# Redesigning an antibody Fv against a DUF433 domain-containing protein

The target was a DUF433 domain-containing protein from Flavobacteriaceae: MDLKLALDKYVSSSSEVLGGARVFKGTRVPLKILFDYLLGGDTIEDFLENYPTVDKTSVQSVLELLGVYLSENPSNNETAA

The starting heavy chain (HC) and light chain (LC), each numbered sequentially, were: VH: EVQLLESGGGLVQPGGSLRLSCAASGFTNDKNAMSWVRQAPGKGLEWVSAISVILDSTYYADSVKGRFTISRDNSKNTLYLQMNSLRAEDTAVYYCAKRQSNLLYWGQGTLVTVSS VL: DIQMTQSPSSLSASVGDRVTITCRASQSIYPELNWYQQKPGKAPKLLIYAASRLASGVPSRFSGSGSGTDFTLTISSLQPEDFATYYCQQDYDRFRWTFGQGTKVEIK

Predicted structure:
């Protein structure tokens, strides 16, 4: 699976938003913020409460895509570097 | 009832060391991120350090990087701050803080005085 | 680092006054702005989180508002127990907090 291509359905970037940071599609909310919440021990619900422009489905889809990507055989997983 | 209790403060000479502890109790998630914040006498609040839940990633203010080490012992539900090469400007009340459900909880603080 | 500029640094007010304190961030951080009250010799007490949400047990005379970079704490009718120092704090960079320099609210 090409993770970057699969993520284009839920995530976008723009030079006008945080220097081109990846954001949830249709919003100005960086994807990084979700992971900072989780790394802080907060829940997805805590994140969605503070960022109501982000759909729960978008969060779940991003997480599912990452789960599929990371669970595939290593020969199928390639990262741009 | 959630509680954070700092200890280990005291008087120390410049160049000396202290280890602060912060005991946490009553939290529903024992593994949330924790932080140290300090306040010099008559001054404002200054963030010092933080530790994450999963990888135990550590973060430091530039003013303490290389001298202070944050750590925790999850079996004791305790956060630590090892302070080495102490300077007069490190004199402050040191608070620990813990996040739960979008809220930040603070301890009452422990005083560190660095003086000849 | 995200710089937080609080205004004013101090103010004098009477019981019953409407008090407004402002906080400006050096970049867009909405809604990750907290407000704290601190009395001498005490730990900071969380008043407002996520820019506008009232923390548990905080009186409704406290309110927060803001968007983007500009945030306001309002006390609608100042009470004797509200004389304290107030701090804003960005929680946008969740592992590298910065605070405003504080606003001391004094009795007139």
């Amino acid at each position: 699976m090409d993770l970057k291509l699969a993520l284009d359905k839920y995530v976008s970037s723009s030079s006008e938003v945080l220097g081109g940071a990846r954001v949830f599609k249709g919003t100005r909310v960086p994807l990084k913020i979700l992971f900072d919440y989780l790394l802080g021990g907060d829940t997805i619900e805590d994140f969605l409460e503070n960022y109501p422009t982000v759909d729960k489905t978008s969060v779940q889809s991003v997480l599912e895509l990452l789960g599929v990507y990371l669970s595939e055989n290593p020969s199928n997983n390639e990262t741009a570097a | 009832e959630v509680q954070l209790l700092e200890s280990g403060g005291g008087l120390v000479q410049p160049g000396g060391s202290l280890r602060l502890s912060c005991a946490a109790s009553g939290f529903t998630n024992d593994k949330n991120a924790m932080s140290w914040v300090r306040q010099a006498p008559g001054k404002g609040l200054e963030w010092v350090s933080a530790i994450s839940v999963i990888l135990d990633s550590t973060y430091y203010a530039d003013s303490v990087k290389g001298r202070f080490t944050i750590s925790r012992d999850n079996s004791k539900n305790t956060l630590y701050l090892q302070m080495n090469s102490l300077r007069a400007e490190d004199t402050a009340v040191y608070y620990c803080a813990k996040r739960q459900s979008n809220l930040l909880y603070w301890g009452q603080g422990t005083l560190v005085t660095v003086s000849s | 680092d995200i710089q937080m500029t609080q205004s004013p640094s101090s103010l004098s007010a009477s019981v019953g006054d409407r008090v407004t304190i402002t906080c400006r961030a050096s970049q867009s951080i909405y809604p990750e702005l907290n407000w704290y009250q601190q009395k001498p010799g005490k730990a900071p007490k969380l008043l407002i989180y996520a820019a506008s949400r009232l923390a548990s047990g905080v009186p409704s005379r406290f309110s927060g508002s803001g968007s983007g970079t500009d945030f306001t704490l309002t006390i609608s009718s100042l009470q004797p127990e509200d004389f304290a120092t107030y701090y804003c704090q960005q929680d946008y960079d969740r592992f590298r907090w910065t605070f405003g320099q504080g606003t001391k609210v004094e009795i007139k």

All structures and binding outcomes here are computer predictions, not laboratory measurements.

## Round 1: LC Pro31 to Thr, Glu32 to Tyr and Tyr92 to Arg

These substitutions ranked far lower than the starting design. In CDR-L1, Pro31 had rested against target Asn50 and Tyr51, while Glu32 hydrogen-bonded to target Tyr37 and Tyr51. Tyr92, in CDR-L3, had covered target Ile33. The variant could not be placed reliably, leaving the individual effects unknown.

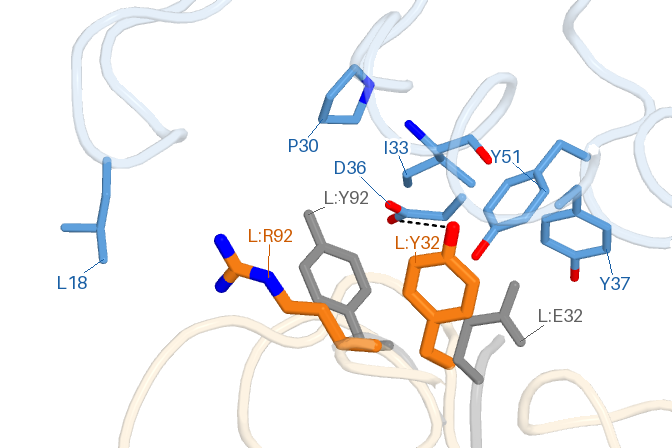
LC Glu32 to Tyr and Tyr92 to Arg, with old side chains in gray, new ones in orange and target residues, including Ile33, Tyr37 and Tyr51, in blue. Throughout, dashed lines are the polar contacts of just the one model drawn; the text goes by what most predictions agree on, which may be fewer bonds.

## Round 2: HC Asn29 to Asp and Asn32 to Tyr

This CDR-H1 pair ranked lower. Asn32 had sat against target Gly41, which Asn29 only grazed. Added charge or bulk may fit poorly beside that loop, but the model found no dependable binding position.

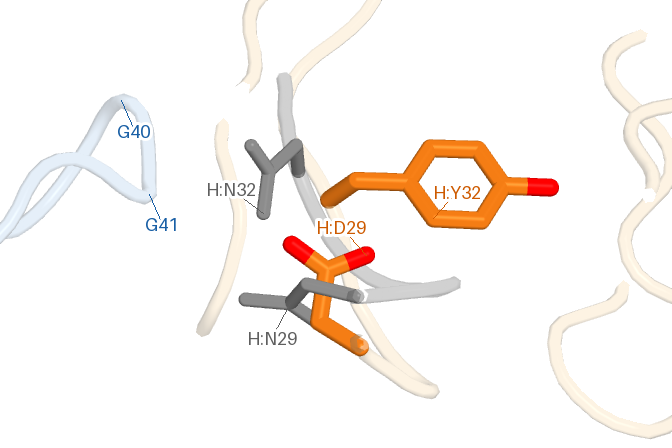
HC Asn29 to Asp and Asn32 to Tyr near target Gly40 and Gly41.

## Round 3: LC Pro31 to Gln

Glutamine ranked lower than proline. The new complex was uncertain, but a flexible polar chain was probably a poor replacement for the compact ring against target Asn50 and Tyr51.

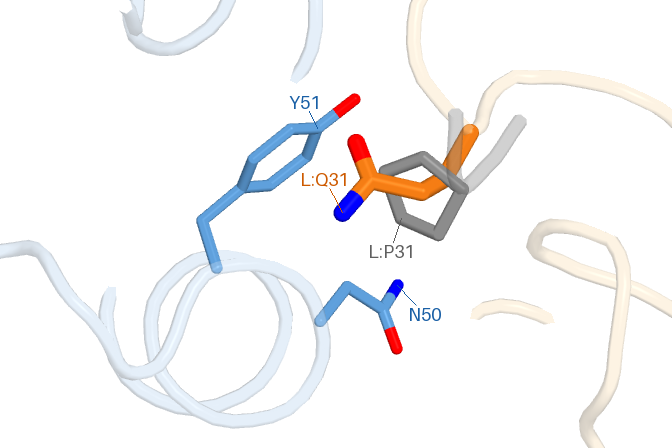
LC Pro31 to Gln beside target Asn50 and Tyr51.

## Round 4: HC Ser52 to Thr and Ser101 to Met, LC Arg53 to Leu and Tyr92 to Phe

The combination ranked lower, and its placement was unreliable. The serines had only brushed target Leu39 and Asp46, respectively. Leucine could not reproduce the salt bridge and backbone hydrogen bond from Arg53, in CDR-L2, to target Glu49, and Phe92 lacked the hydroxyl of the tyrosine beside target Ile33. Any of these could have contributed.

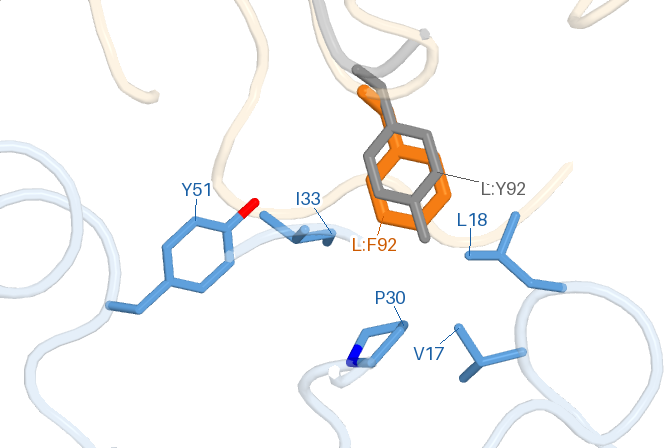
LC Tyr92 to Phe near target Pro30, Ile33 and Tyr51.

## Round 5: HC Arg99 to His

Histidine at this CDR-H3 position left the ranking about level and was not kept. It gave up arginine's salt bridge to target Asp42 and made only slight contact with target Gly40. The HC Ser101 backbone gained a hydrogen bond to that aspartate, perhaps compensating.

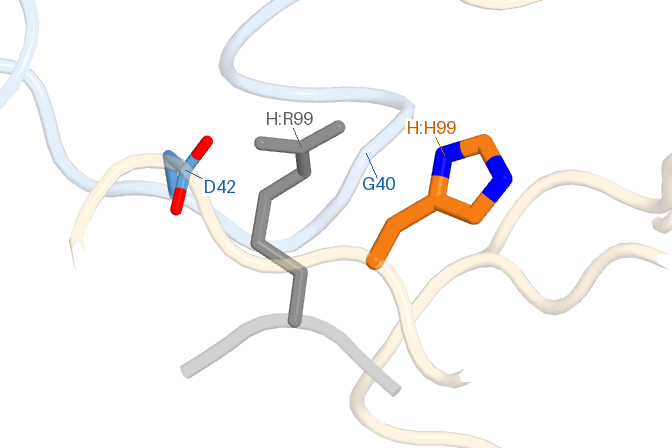
HC Arg99 to His near target Gly40 and Asp42.

## Round 6: HC Ser57 to Lys, LC Tyr30 to Phe and Pro31 to Val

This set ranked higher and became the working design. Tyr30 had hardly reached target Tyr51, whereas Phe30 nestled among target Arg28, Val29, Pro30, Ile33 and Tyr51, a largely nonpolar patch suited to an aromatic ring. Val31 lost proline's contacts, and neither residue at HC position 57 consistently reached the target.

The antibody also moved. HC Ala33 and Val53 lost backbone hydrogen bonds, while HC Ile54 and Leu55, in CDR-H2, met target Gly41 and Leu39. The new packing may explain the gain, though no substitution was isolated.

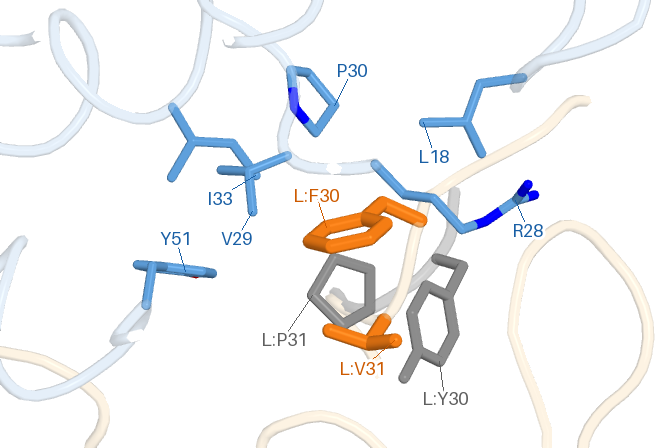
LC Tyr30 to Phe and Pro31 to Val near target Arg28, Pro30, Ile33 and Tyr51, with the old binder overlaid on the new pose.

## Round 7: HC Ser52 to Asn and LC Glu32 to Leu

Together these ranked higher, and both were carried forward. Asn52, in CDR-H2, hydrogen-bonded to the backbone of target Leu39, a residue serine had only skimmed. Leu32 traded glutamate's hydrogen bond to target Tyr51 for packing against target Asn50 and Tyr51. As the antibody resettled, HC Asn102 gained hydrogen bonds to target Asp46 and Glu49, while HC Asn32 and Ser101 lost theirs to target Asp42. The benefit could have come from either chain.

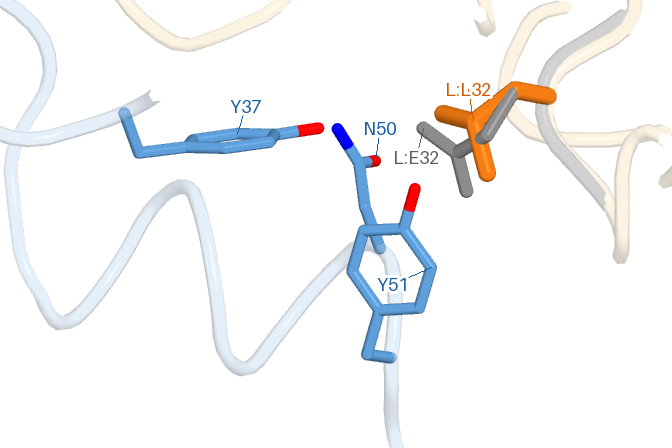
LC Glu32 to Leu near target Tyr37, Asn50 and Tyr51, with the old binder overlaid on the new pose.

## Round 8: HC Leu104 to Glu

The design ranked lower with glutamate here in CDR-H3. Neither side chain made lasting contact with the target, so the effect was presumably indirect. HC Ile54 left target Gly41 and LC Arg94 lost a hydrogen bond to target Tyr37, although other bonds formed. Negative charge may be unwelcome in a loop facing an acidic surface.

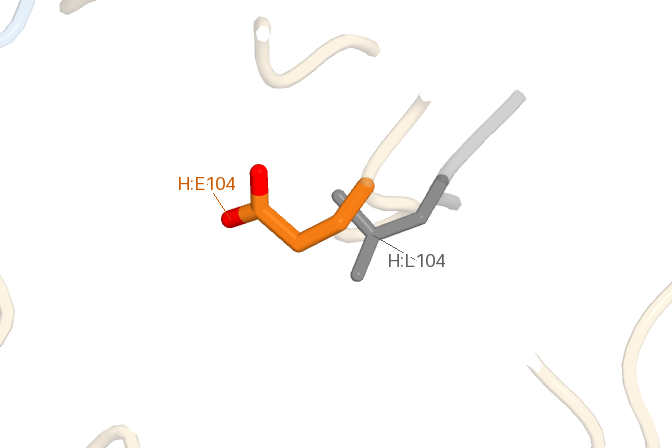
HC Leu104 to Glu, with no target residue close enough to show.

## Round 9: HC Asn52 to Ser and Asn102 to His

Replacing both asparagines lowered the ranking. Ser52 touched target Leu39 without bonding to its backbone. His102, in CDR-H3, kept a hydrogen bond to target Glu49 but lost those to target Asn50 and the Asp46 backbone. Asparagine's amide both donates and accepts hydrogen bonds, which may have suited these sites better.

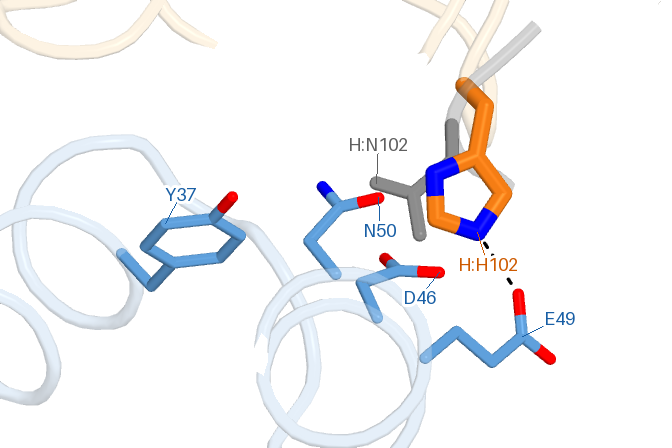
HC Asn102 to His among target Asp46, Glu49 and Asn50.

## Round 10: LC Arg53 to Asn

Asparagine ranked about the same, so arginine stayed. Arg53 had lain against target Glu49, which the shorter side chain scarcely reached. Either that contact mattered little, or gains elsewhere, including a hydrogen bond from HC Asn32 to target Asp42, offset it.

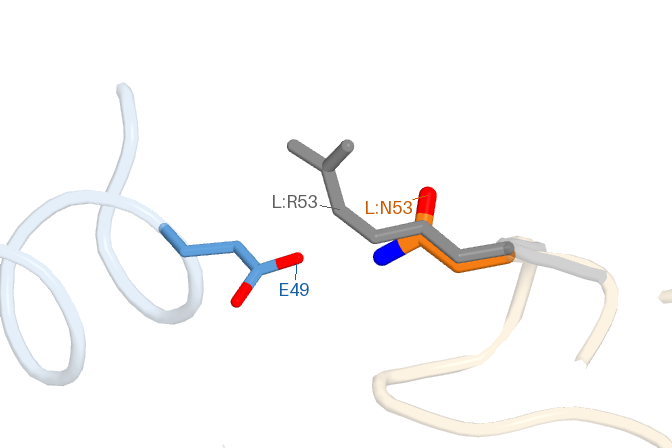
LC Arg53 to Asn beside target Glu49.

## Round 11: HC Arg99 to Leu

Leucine ranked far lower, and the model could not settle on a complex. Arginine had only light contact with target Asp42 at this stage, so that contact hardly explains the drop. Since histidine was tolerated earlier, this position may need polarity more than a salt bridge.

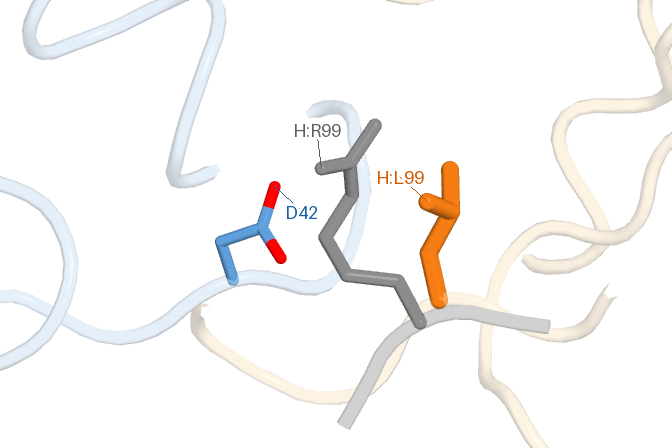
HC Arg99 to Leu near target Asp42, with the variant overlaid on the earlier pose.

## Round 12: HC Asn102 to Val, LC Tyr49 to Phe, Tyr92 to Gln and Arg94 to Lys

This variant ranked far lower and had no trustworthy placement. Val102 could not make asparagine's side-chain hydrogen bonds, and Phe49, in the framework, lacked the hydroxyl for bonding to target Glu49. In CDR-L3, Gln92 removed the ring beside target Ile33, while Lys94 kept the charge of an arginine that had engaged target Tyr37 and Asp42. Their effects could not be separated.

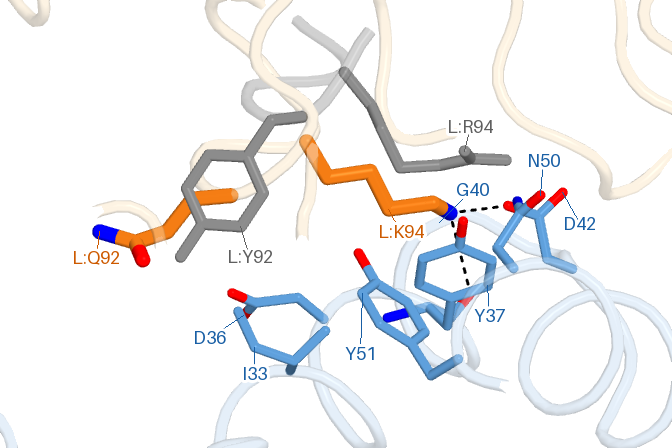
LC Tyr92 to Gln and Arg94 to Lys near target Ile33, Tyr37 and Asp42.

## Round 13: HC Asn29 to Glu, Ala33 to Gly and Ile54 to Tyr, LC Arg94 to Val

The ranking fell far lower with this group. Asn29 had bonded to the target Gly41 backbone, Ala33 had grazed target Gly40, and Ile54 had leaned on target Leu39 and Gly41. Valine could not supply Arg94's salt bridge or hydrogen bond. With the new structure uncertain, no single cause stood out.

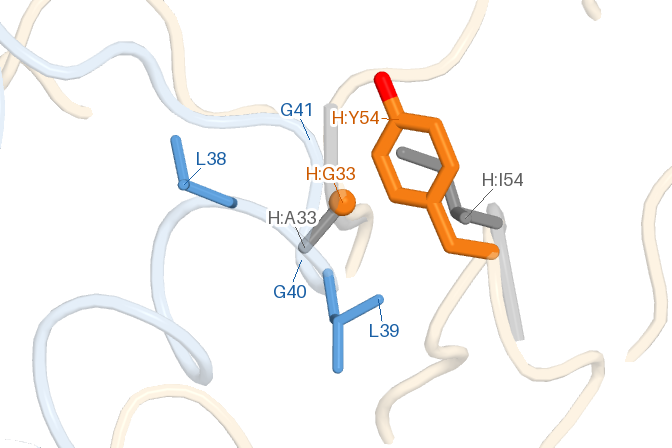
HC Ala33 to Gly and Ile54 to Tyr near target Leu39, Gly40 and Gly41, with the variant overlaid on the earlier pose.

## Round 14: LC Ala50 to Pro and Arg94 to Ser

These two ranked far lower and gave no reliable complex. Serine probably lacked the reach to replace arginine at target Tyr37 and Asp42. Ala50 had only brushed target Asn50, but proline could have distorted CDR-L2.

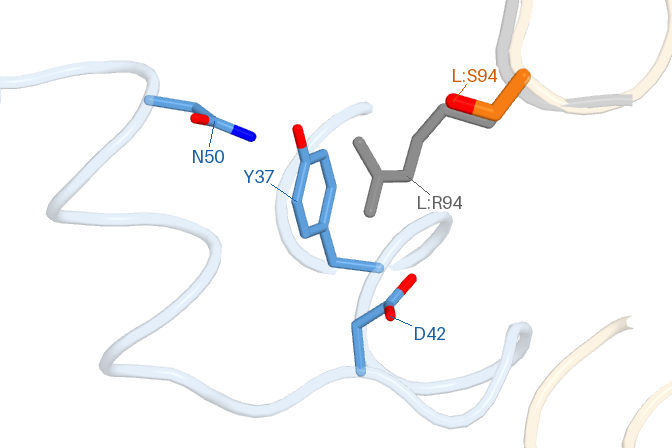
LC Arg94 to Ser near target Tyr37 and Asp42, with the variant overlaid on the earlier pose.

## Round 15: LC Leu32 to Gly

Glycine ranked higher and entered the working design. Leucine's packing against target Asn50 and Tyr51 dwindled to a faint contact with the tyrosine. Meanwhile, HC Arg99 gained a salt bridge and HC Asn32 a hydrogen bond, both to target Asp42. Removing the branched side chain may have let the antibody seat better, suggesting that leucine had not driven the gain in round 7.

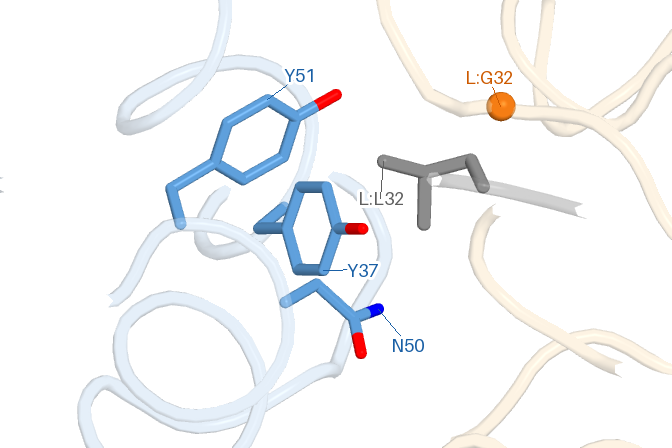
LC Leu32 to Gly near target Tyr37, Asn50 and Tyr51.

## Round 16: HC Asn52 to Ile, LC Phe30 to Trp, Gly32 to Leu and Phe95 to His

This combination ranked far lower. Ile52 lost the bond to the target Leu39 backbone, and Trp30 lay against target Tyr51 instead of target Pro30 and Ile33. His95, in CDR-L3, gave up phenylalanine's contact with target Gly40. Leu32 returned to target Asn50 and Tyr51, and HC Arg99 lost its salt bridge. The losses probably added up.

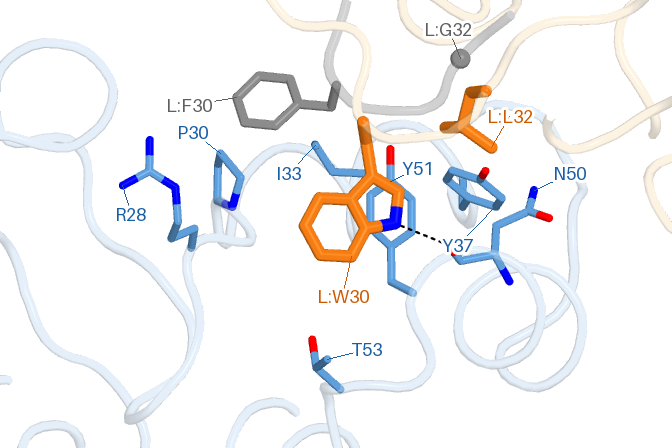
LC Phe30 to Trp and Gly32 to Leu near target Pro30, Ile33, Asn50 and Tyr51.

## Round 17: HC Arg99 to Gly and Asn102 to Met

With both CDR-H3 substitutions, the design ranked far lower and could not be positioned with confidence. Glycine offered no partner for target Asp42, and methionine no amide for the target's Asp46, Glu49 and Asn50. The drop fit a need for polar residues in this loop.

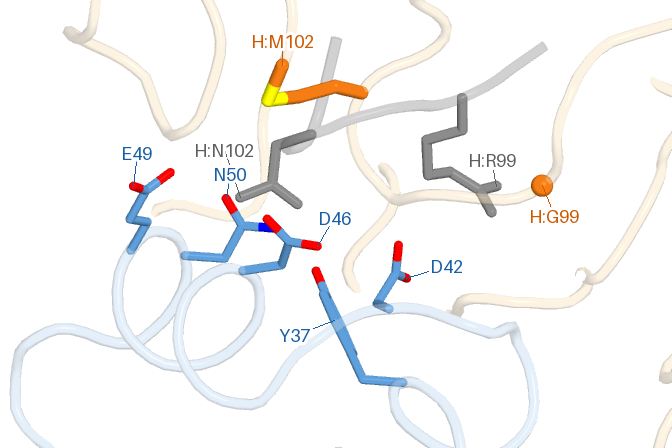
HC Arg99 to Gly and Asn102 to Met near target Asp42, Asp46, Glu49 and Asn50.

## Round 18: HC Leu104 to Tyr, LC Phe30 to Gln, Gly32 to Glu and Arg94 to Lys

This set ranked higher and was kept. Gln30 gave up phenylalanine's contact with target Pro30, but hydrogen-bonded to the target Arg28 backbone and lay against target Ile33 and Tyr51. Glu32 restored the original hydrogen bonds to target Tyr37 and Tyr51, whose hydroxyls suit a carboxylate. Lys94 stayed against target Tyr37 without arginine's salt bridge, and Tyr104, like leucine, had no consistent target contact. The added hydrogen bonds plausibly helped, though no substitution was tested alone.

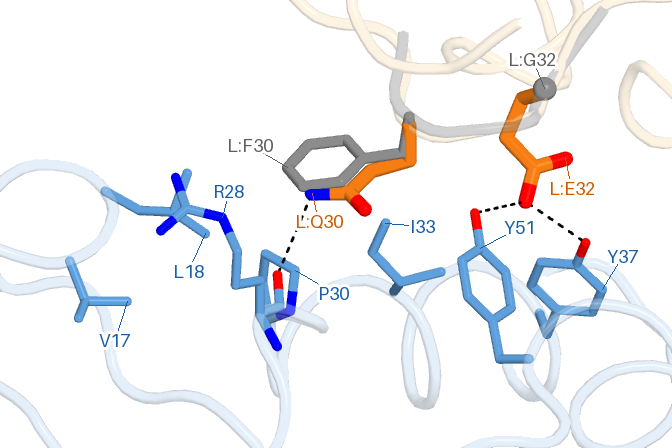
LC Phe30 to Gln and Gly32 to Glu near target Arg28, Ile33, Tyr37 and Tyr51.

## The final design

Round 18 gave the best design overall, which ranked far higher than the start and had a confidently predicted interface. It carried HC Asn52, Lys57 and Tyr104 and LC Gln30, Val31 and Lys94, with LC Glu32 back as it began.

Its sequence was: VH: EVQLLESGGGLVQPGGSLRLSCAASGFTNDKNAMSWVRQAPGKGLEWVSAINVILDKTYYADSVKGRFTISRDNSKNTLYLQMNSLRAEDTAVYYCAKRQSNLYYWGQGTLVTVSS VL: DIQMTQSPSSLSASVGDRVTITCRASQSIQVELNWYQQKPGKAPKLLIYAASRLASGVPSRFSGSGSGTDFTLTISSLQPEDFATYYCQQDYDKFRWTFGQGTKVEIK

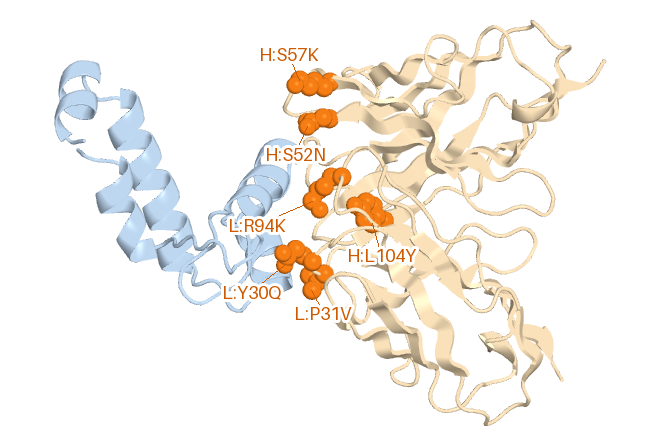
The final complex, with the target in pale blue, the binder in pale orange and side chains that differ from the start as orange spheres.

## What this target wants from a binder

The predictions favor polar CDR-H3 residues against the target's acidic surface: Arg at HC 99 for target Asp42, with His tolerated in an earlier design, and Asn at HC 102 for target Asp46, Glu49 and Asn50. Along target Leu39 to Asp42, they favor hydrogen bonds from HC Asn32 and Asn52, flanked by nonpolar HC Ile54, HC Leu55 and LC Phe95.

Around target Ile33, Tyr37 and Tyr51, the favored arrangement combines Gln or Phe at LC 30, a compact residue at LC 31, Tyr at LC 92 and a long basic side chain at LC 94. LC 32 did well as a hydrogen-bonding Glu, and better as Gly than as Leu. LC Tyr49 and Arg53 meet target Glu49, though Asn served about equally at LC 53.

The clearest things to avoid, each tested alone, are Leu at HC 99, Glu at HC 104 and Gln at LC 31. Replacing HC Asn52 or Asn102, or putting a short side chain at LC 94, also accompanied lower predicted rankings, but always alongside other substitutions.